Mutating a minibinder against a RimI-like acetylase

The target is a ribosomal protein S18 acetylase RimI-like enzyme from Listeriaceae, possibly a single domain of it, with this sequence: MPIHITSQTESDIPELWEIEKSVMIKGTTPHVVSENDYEQFKKDVMRQNMLVARNEDGIILGSLVYHSPGLAPSRQKQWLFGMSVAKHAQGQGVGRQLIEHLIELGKQNGIGKIALRVMAANTNALHFYQHLGFEQEAYFKREFWLEDTWMDDYQLAYYLD

The binder is an 83-residue minibinder that starts as: MEFIFEVTVEGRLETYSLARLVDEEGRRVVRVRRVTADGTTTTITLPADATKDQVFEAIDRIEDERAAGGIQLHKDDLEKWLS

Modelled complex:
Amino acid sequence: MPIHITSQTESDIPELWEIEKSVMIKGTTPHVVSENDYEQFKKDVMRQNMLVARNEDGIILGSLVYHSPGLAPSRQKQWLFGMSVAKHAQGQGVGRQLIEHLIELGKQNGIGKIALRVMAANTNALHFYQHLGFEQEAYFKREFWLEDTWMDDYQLAYYLD
Amino acid sequence: MEFIFEVTVEGRLETYSLARLVDEEGRRVVRVRRVTADGTTTTITLPADATKDQVFEAIDRIEDERAAGGIQLHKDDLEKWLS
Repeated sequence: MPIHITSQTESDIPELWEIEKSVMIKGTTPHVVSENDYEQFKKDVMRQNMLVARNEDGIILGSLVYHSPGLAPSRQKQWLFGMSVAKHAQGQGVGRQLIEHLIELGKQNGIGKIALRVMAANTNALHFYQHLGFEQEAYFKREFWLEDTWMDDYQLAYYLD
Repeated sequence: MEFIFEVTVEGRLETYSLARLVDEEGRRVVRVRRVTADGTTTTITLPADATKDQVFEAIDRIEDERAAGGIQLHKDDLEKWLS
């Protein structure tokens, strides 16, 4: 499927919000979003480094945000990222293309590692990233207390050089 | 004289505050403080002549990496305050 990837614009926000609500649900994230989060979401989107994937019709299929893991100069050679793919677009190479775009952008910017957190219960995401060559670099036992149970978390990394 | 910002971690607000003040021994300091939603407070105190990088390092030591995205949104304003 042909996919066009660009930075976000303000007009993207309503579509991005609908995707966020549909994928930030129990079992995928420790932070489930609600309608009360919309105004903050709008502010955050325009301040973030974001990639937006669209089909030929301009419909948003997914997005990826990335940032430094800290403010100190020693933390400026890696990016942490998070990705959301619309449910109807999942399994169609959208996530792979967003990641490939981020990797190329990272190489252009002297980035040596991209990394993300994935909840251990999210086995589909774990398999997806491992298939793309991400490696486990950390495992956090009892990272979240959600719905009266402990949830573990992974950190996965891809090294660019 | 005080710079304050909030970030959301796991659906809960955490408040960061930085202040230039004089400690009990009369020394000028920069106090970096985080208060979590449950009221837990973490504080690092730096000399008043601490560099921007030293302040950034102190914030990084206090924060969980899960908060890093939210803290990045305030970097430019914090740099202005430190200048």

The site on the target centres on a loop running through Pro69, Gly70, Leu71 and Ala72. Around it lie a patch formed by Asp44, Arg47 and Gln48, a loop bearing Pro30 and His31, and strands carrying Arg117, Glu143 and Phe144. The binder meets this surface with two helices and a loop. All structures and binding changes described here are computational predictions, not observations. Each round mutates the best binder so far, called the baseline.

Round 1 makes E10D+E57D+L78E. In the binder's loop, Glu10 rests on the target's Phe144, near the similarly charged Glu143, while the binder's helical Glu57 and Leu78 graze the target's Ala72 and Leu71, respectively. For predicted binding, the combination is strongly detrimental. The variant has no reliable bound structure, and no single mutation can be blamed.

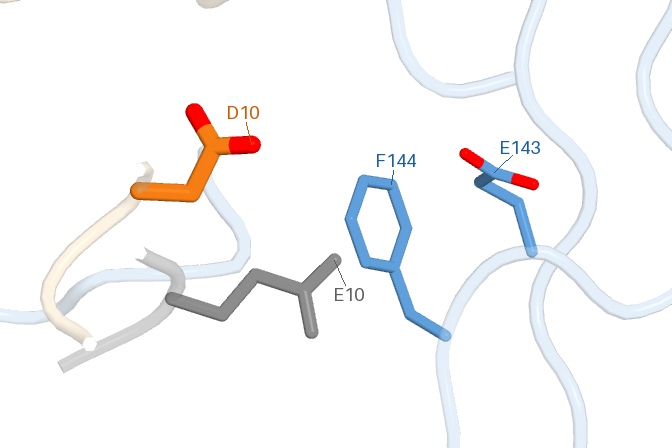
E10D overlaid on the baseline's pose near the target's Glu143 and Phe144, with the old side chain gray, the new one orange and target residues blue. Only one of the repeated predictions is pictured each time, with dashes for its possible hydrogen bonds; the description keeps to bonds found in a majority of the models.

Round 2 tries F56A+E63D+E65D. Phe56, in the binder's first helix, lies against the target's Leu71, and loop residue Glu63 brushes the target's Pro69 and Gly70. Glu65, in the second helix, forms a salt bridge with the target's Arg75. In the modelled complex, the variant binds less favorably than the baseline. Its placement is uncertain, though losing the aromatic ring may contribute.

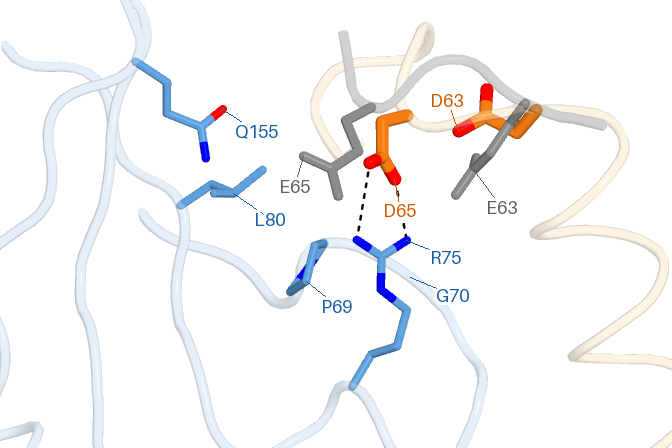
E65D and E63D with the target's Pro69, Gly70 and Arg75.

Round 3 makes L73F. Leu73, in the binder's second helix, sits against the target's Asp44, Arg47 and Gln48, and its backbone hydrogen-bonds to Arg47. The mutation seems to hurt predicted binding badly. No dependable pose emerges, so contacts cannot explain the loss, but this baseline may accommodate the bulkier ring poorly.

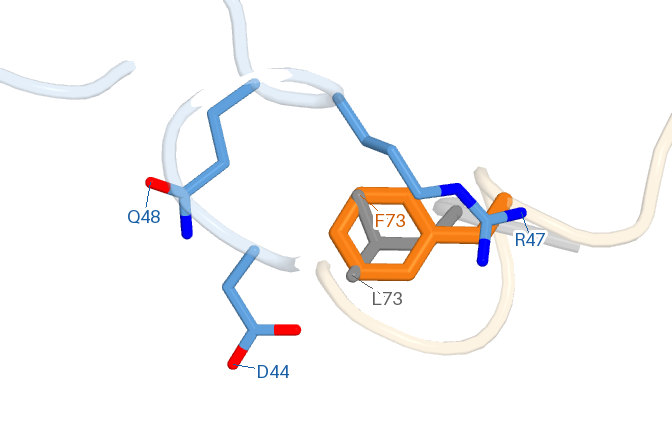
L73F beside the target's Asp44, Arg47 and Gln48.

Round 4 combines L73V+K75R+D77I, all in the second helix. Besides Leu73, it replaces the binder's Lys75, which leans on the target's Leu71, and Asp77, which pairs with the target's Arg47. The variant is expected to bind far more loosely than the baseline. Its contacts are unresolved. Isoleucine cannot keep the salt bridge, but that is only one possible cause.

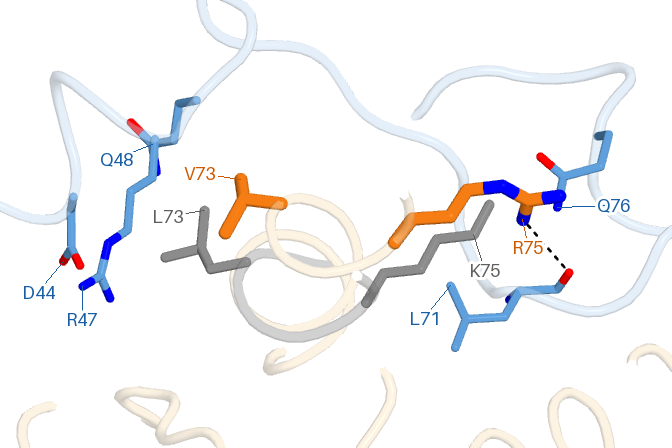
L73V and K75R with the target's Asp44, Arg47, Gln48 and Leu71.

Round 5 tests F56L, replacing the ring that meets the target's Leu71. Following this mutation, the target is predicted to be bound much worse than by the baseline. The variant cannot be placed reliably. Since leucine is also nonpolar, hydrophobicity alone appears insufficient, and phenylalanine's particular shape may matter.

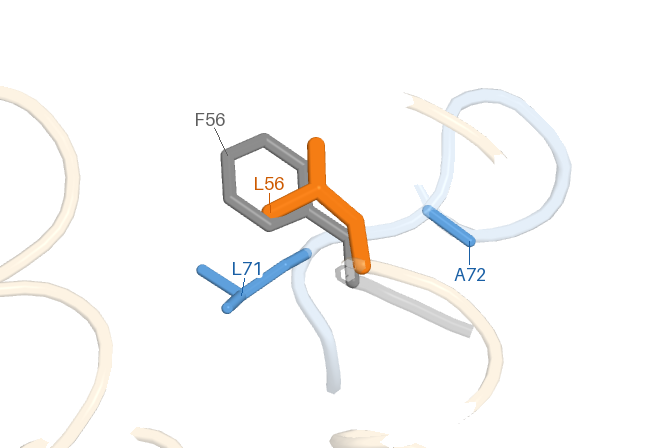
F56L near the target's Leu71 and Ala72.

Round 6 makes I71V in the second helix, where the binder's Ile71 touches the target's Leu71. Computed affinity turns out essentially unchanged, and isoleucine stays. Valine preserves the contact, suggesting that the extra carbon adds little.

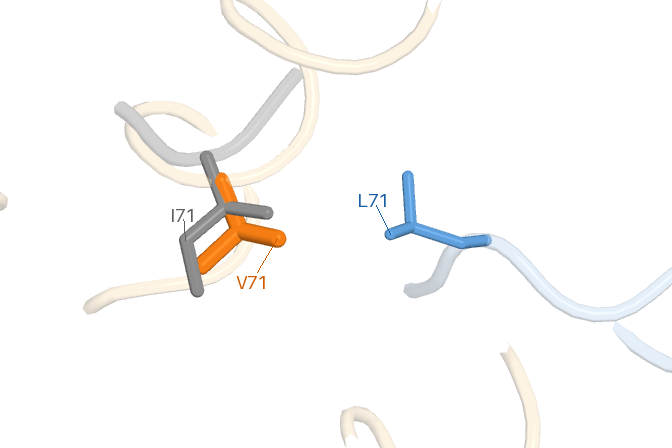
I71V against the target's Leu71.

Round 7 introduces F56Y+I62V+L73S. The binder's Phe56 and Leu73 contact the target's Leu71 and Arg47 patch, respectively, whereas Ile62 in the first helix has no persistent partner. As far as modelled binding goes, the set is detrimental. No trustworthy structure results, although added polarity at two packing positions is a plausible cost.

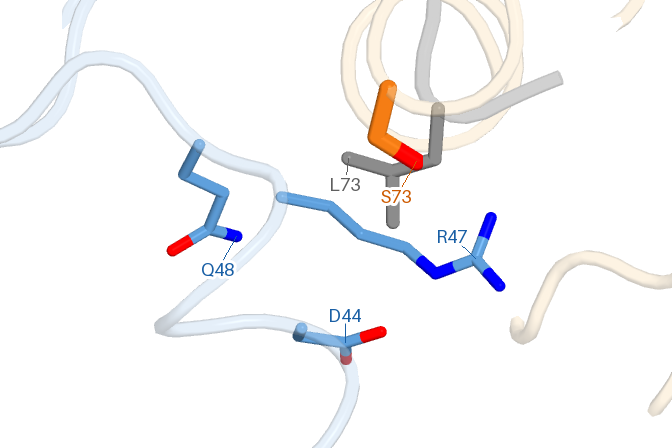
L73S beside the target's Asp44, Arg47 and Gln48.

Round 8 makes K75Q, changing the lysine that lies along the target's Leu71. In the computed complex, the variant binds far less favorably than the baseline. Its pose is undetermined. Glutamine is both shorter and uncharged, so either lysine's long aliphatic stem or its charge could be what is missed.

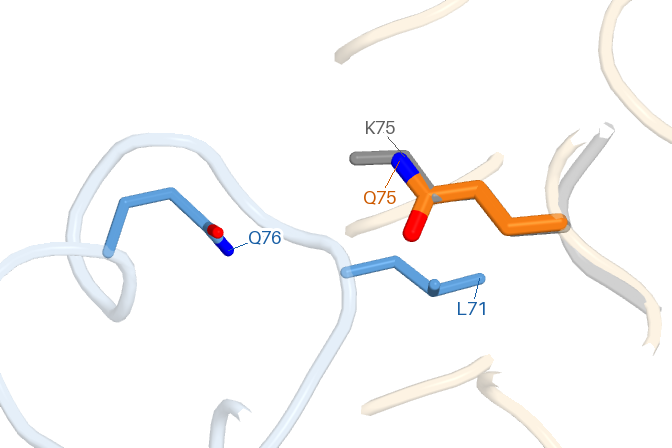
K75Q with the target's Leu71 and Gln76.

Round 9 tries E57M+E65M+L78Q, replacing the partner of the target's Arg75 and the two residues that skim its Ala72 and Leu71. The combination seems to damage predicted binding severely, and yields no credible pose. As in round 1, the binder loses Glu57 and gains a polar residue at position 78, but neither change is isolated.

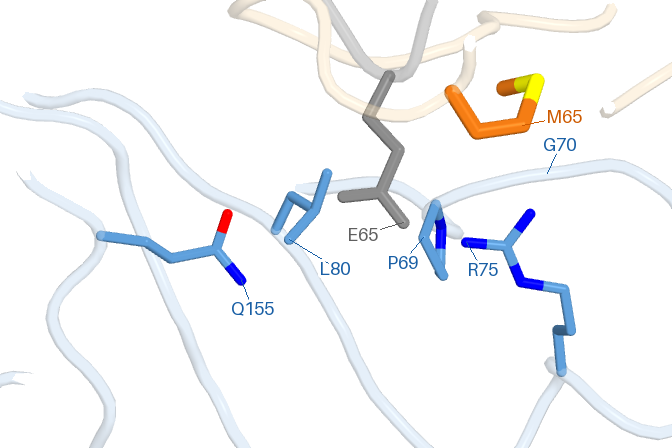
E65M with the target's Pro69, Gly70, Arg75 and Leu80.

Round 10 makes E65Y alone, again removing the glutamate paired with the target's Arg75. The variant is predicted to bind more tightly and becomes the baseline. The binder's Tyr65 lies against the target's Arg117 and hydrogen-bonds to it. Elsewhere, the binder's Glu10 leaves the target's Phe144, its Gly11 loses a backbone hydrogen bond to the target's His31, and its Arg66 no longer sits near the positive Arg117. The gain could reflect the new contacts, the removed charge or this rearrangement.

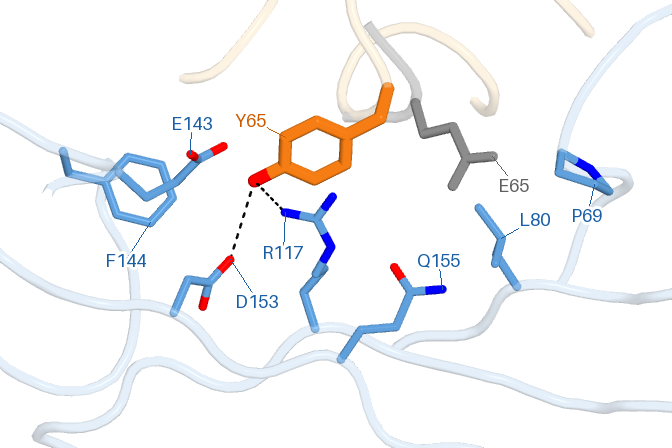
E65Y among the target's Leu80, Arg117, Glu143 and Phe144.

Round 11 tests Y65P, removing the ring and hydroxyl that engage the target's Arg117. The target is expected to be bound about as well as by the baseline, which keeps tyrosine. Proline makes no lasting contact, so the preceding gain may owe more to losing glutamate than to tyrosine's own interactions.

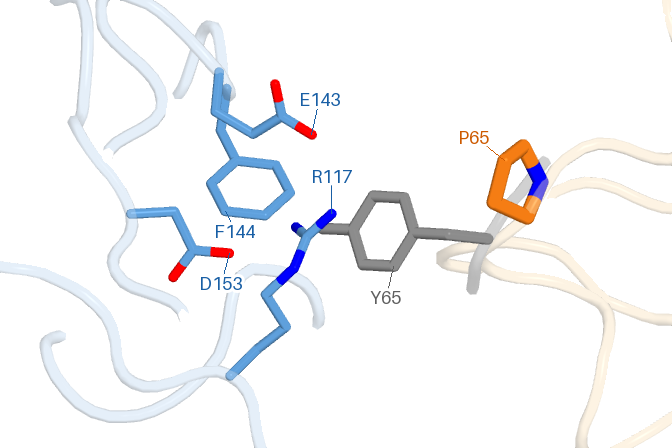
Y65P near the target's Arg117, Glu143 and Phe144.

Round 12 makes Y65D, exchanging the same partner of Arg117 for a short acid. Predicted affinity turns out much lower, with no well-defined pose. Both acids fare worse than tyrosine while proline matches it, suggesting that negative charge is unwelcome here, perhaps because the target's Glu143 and Asp153 are nearby.

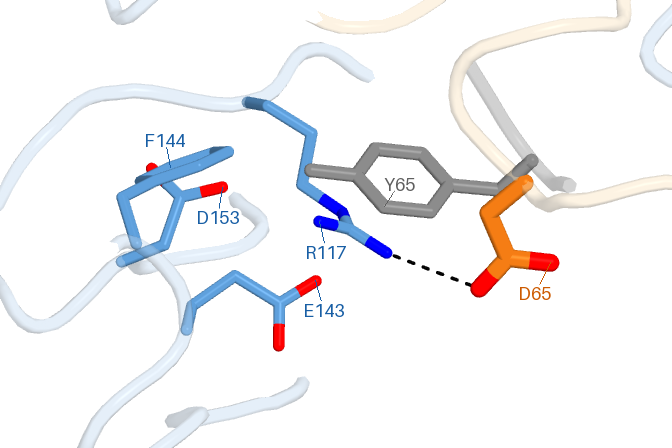
Y65D near the target's Arg117, Glu143 and Asp153.

Round 13 repeats I71V on the Tyr65 baseline, trimming a side chain that touches the target's Leu71. For computed binding, the mutation is neutral, and it is not carried forward. Valine again maintains the contact.

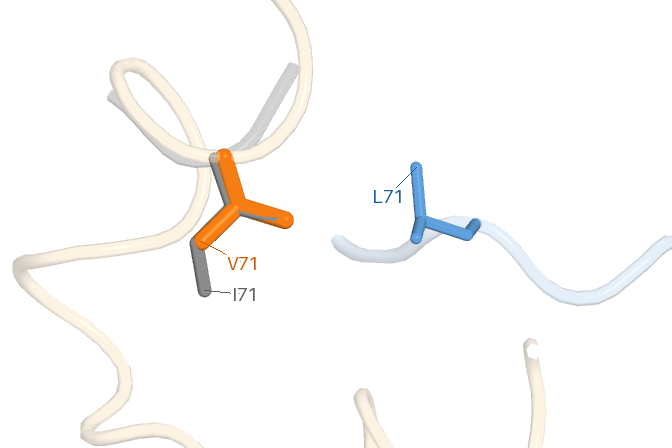
I71V beside the target's Leu71.

Round 14 makes H74D in the second helix, where the binder's His74 only grazes the target's Arg47. In the modelled complex, the variant binds far less favorably than the baseline. No reliable pose is found, and so slight an original contact does not explain the loss.

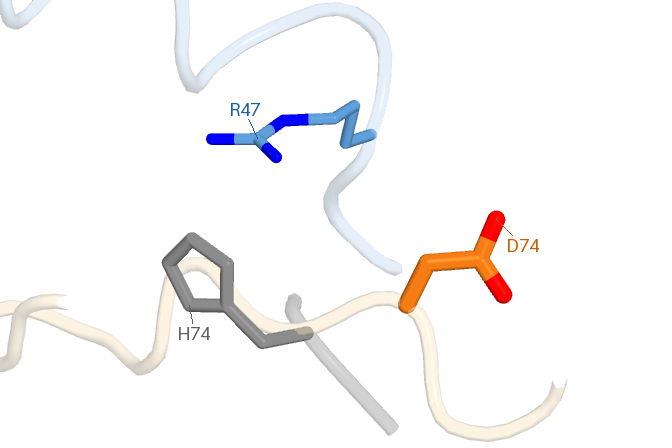
H74D overlaid on the baseline's pose near the target's Arg47.

Round 15 combines E10I+E63A+L73F. In this baseline, the binder's Glu10 rests on the target's Pro30 and His31, with a backbone hydrogen bond to His31. Its Glu63 brushes the target's Pro69 and Gly70, and its Leu73 meets the target's Asp44, Arg47 and Gln48. The set seems to help predicted binding, and all three mutations are kept.

The binder's Ile10 now touches the target's Pro30, His31 and Phe144, a ring-rich surface that should suit a nonpolar side chain. Ala63 has no stable contact, and Phe73 keeps leucine's partners. The binder's Arg66 gains a salt bridge to the target's Glu143, while again approaching Arg117. Because L73F alone was strongly unfavorable in round 3, either its effect depends on context or its companions outweigh it. No single mutation can take the credit.

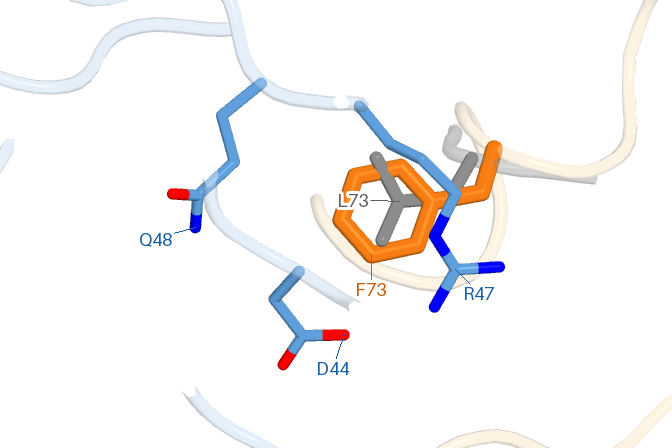
L73F with the target's Asp44, Arg47 and Gln48.

The best design overall carries E10I+E63A+E65Y+L73F. It has a confidently modelled interface and is predicted to bind far better than the starting design. Its sequence is: MEFIFEVTVIGRLETYSLARLVDEEGRRVVRVRRVTADGTTTTITLPADATKDQVFEAIDRIADYRAAGGIQFHKDDLEKWLS

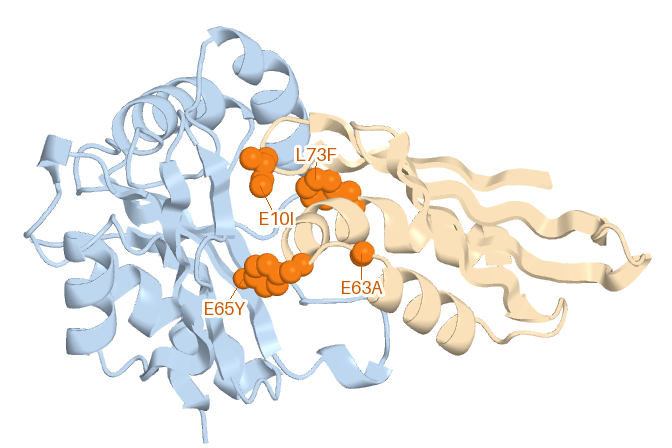
The whole final complex, with the target pale blue, the binder pale orange and side chains that differ from the start as orange spheres.

The predictions favor a binder that surrounds the target's Leu71 with Phe56, Ile59, Ile71 and Lys75. Valine serves equally at position 71, whereas leucine at 56 and glutamine at 75 are costly. The binder's Asp60 and Gln72 hydrogen-bond to the backbone of the same target loop, and its Arg66 pairs with the target's Glu143, although these three are untested by mutation.

Around this core, the predictions favor tyrosine or proline over an acid at binder position 65. They also favor, as a set, nonpolar residues at 10 and 63 with phenylalanine at 73 against the target's Arg47 patch. They argue against introducing that phenylalanine alone into the starting design, and against aspartate at 65 or 74, even though a target arginine lies near each.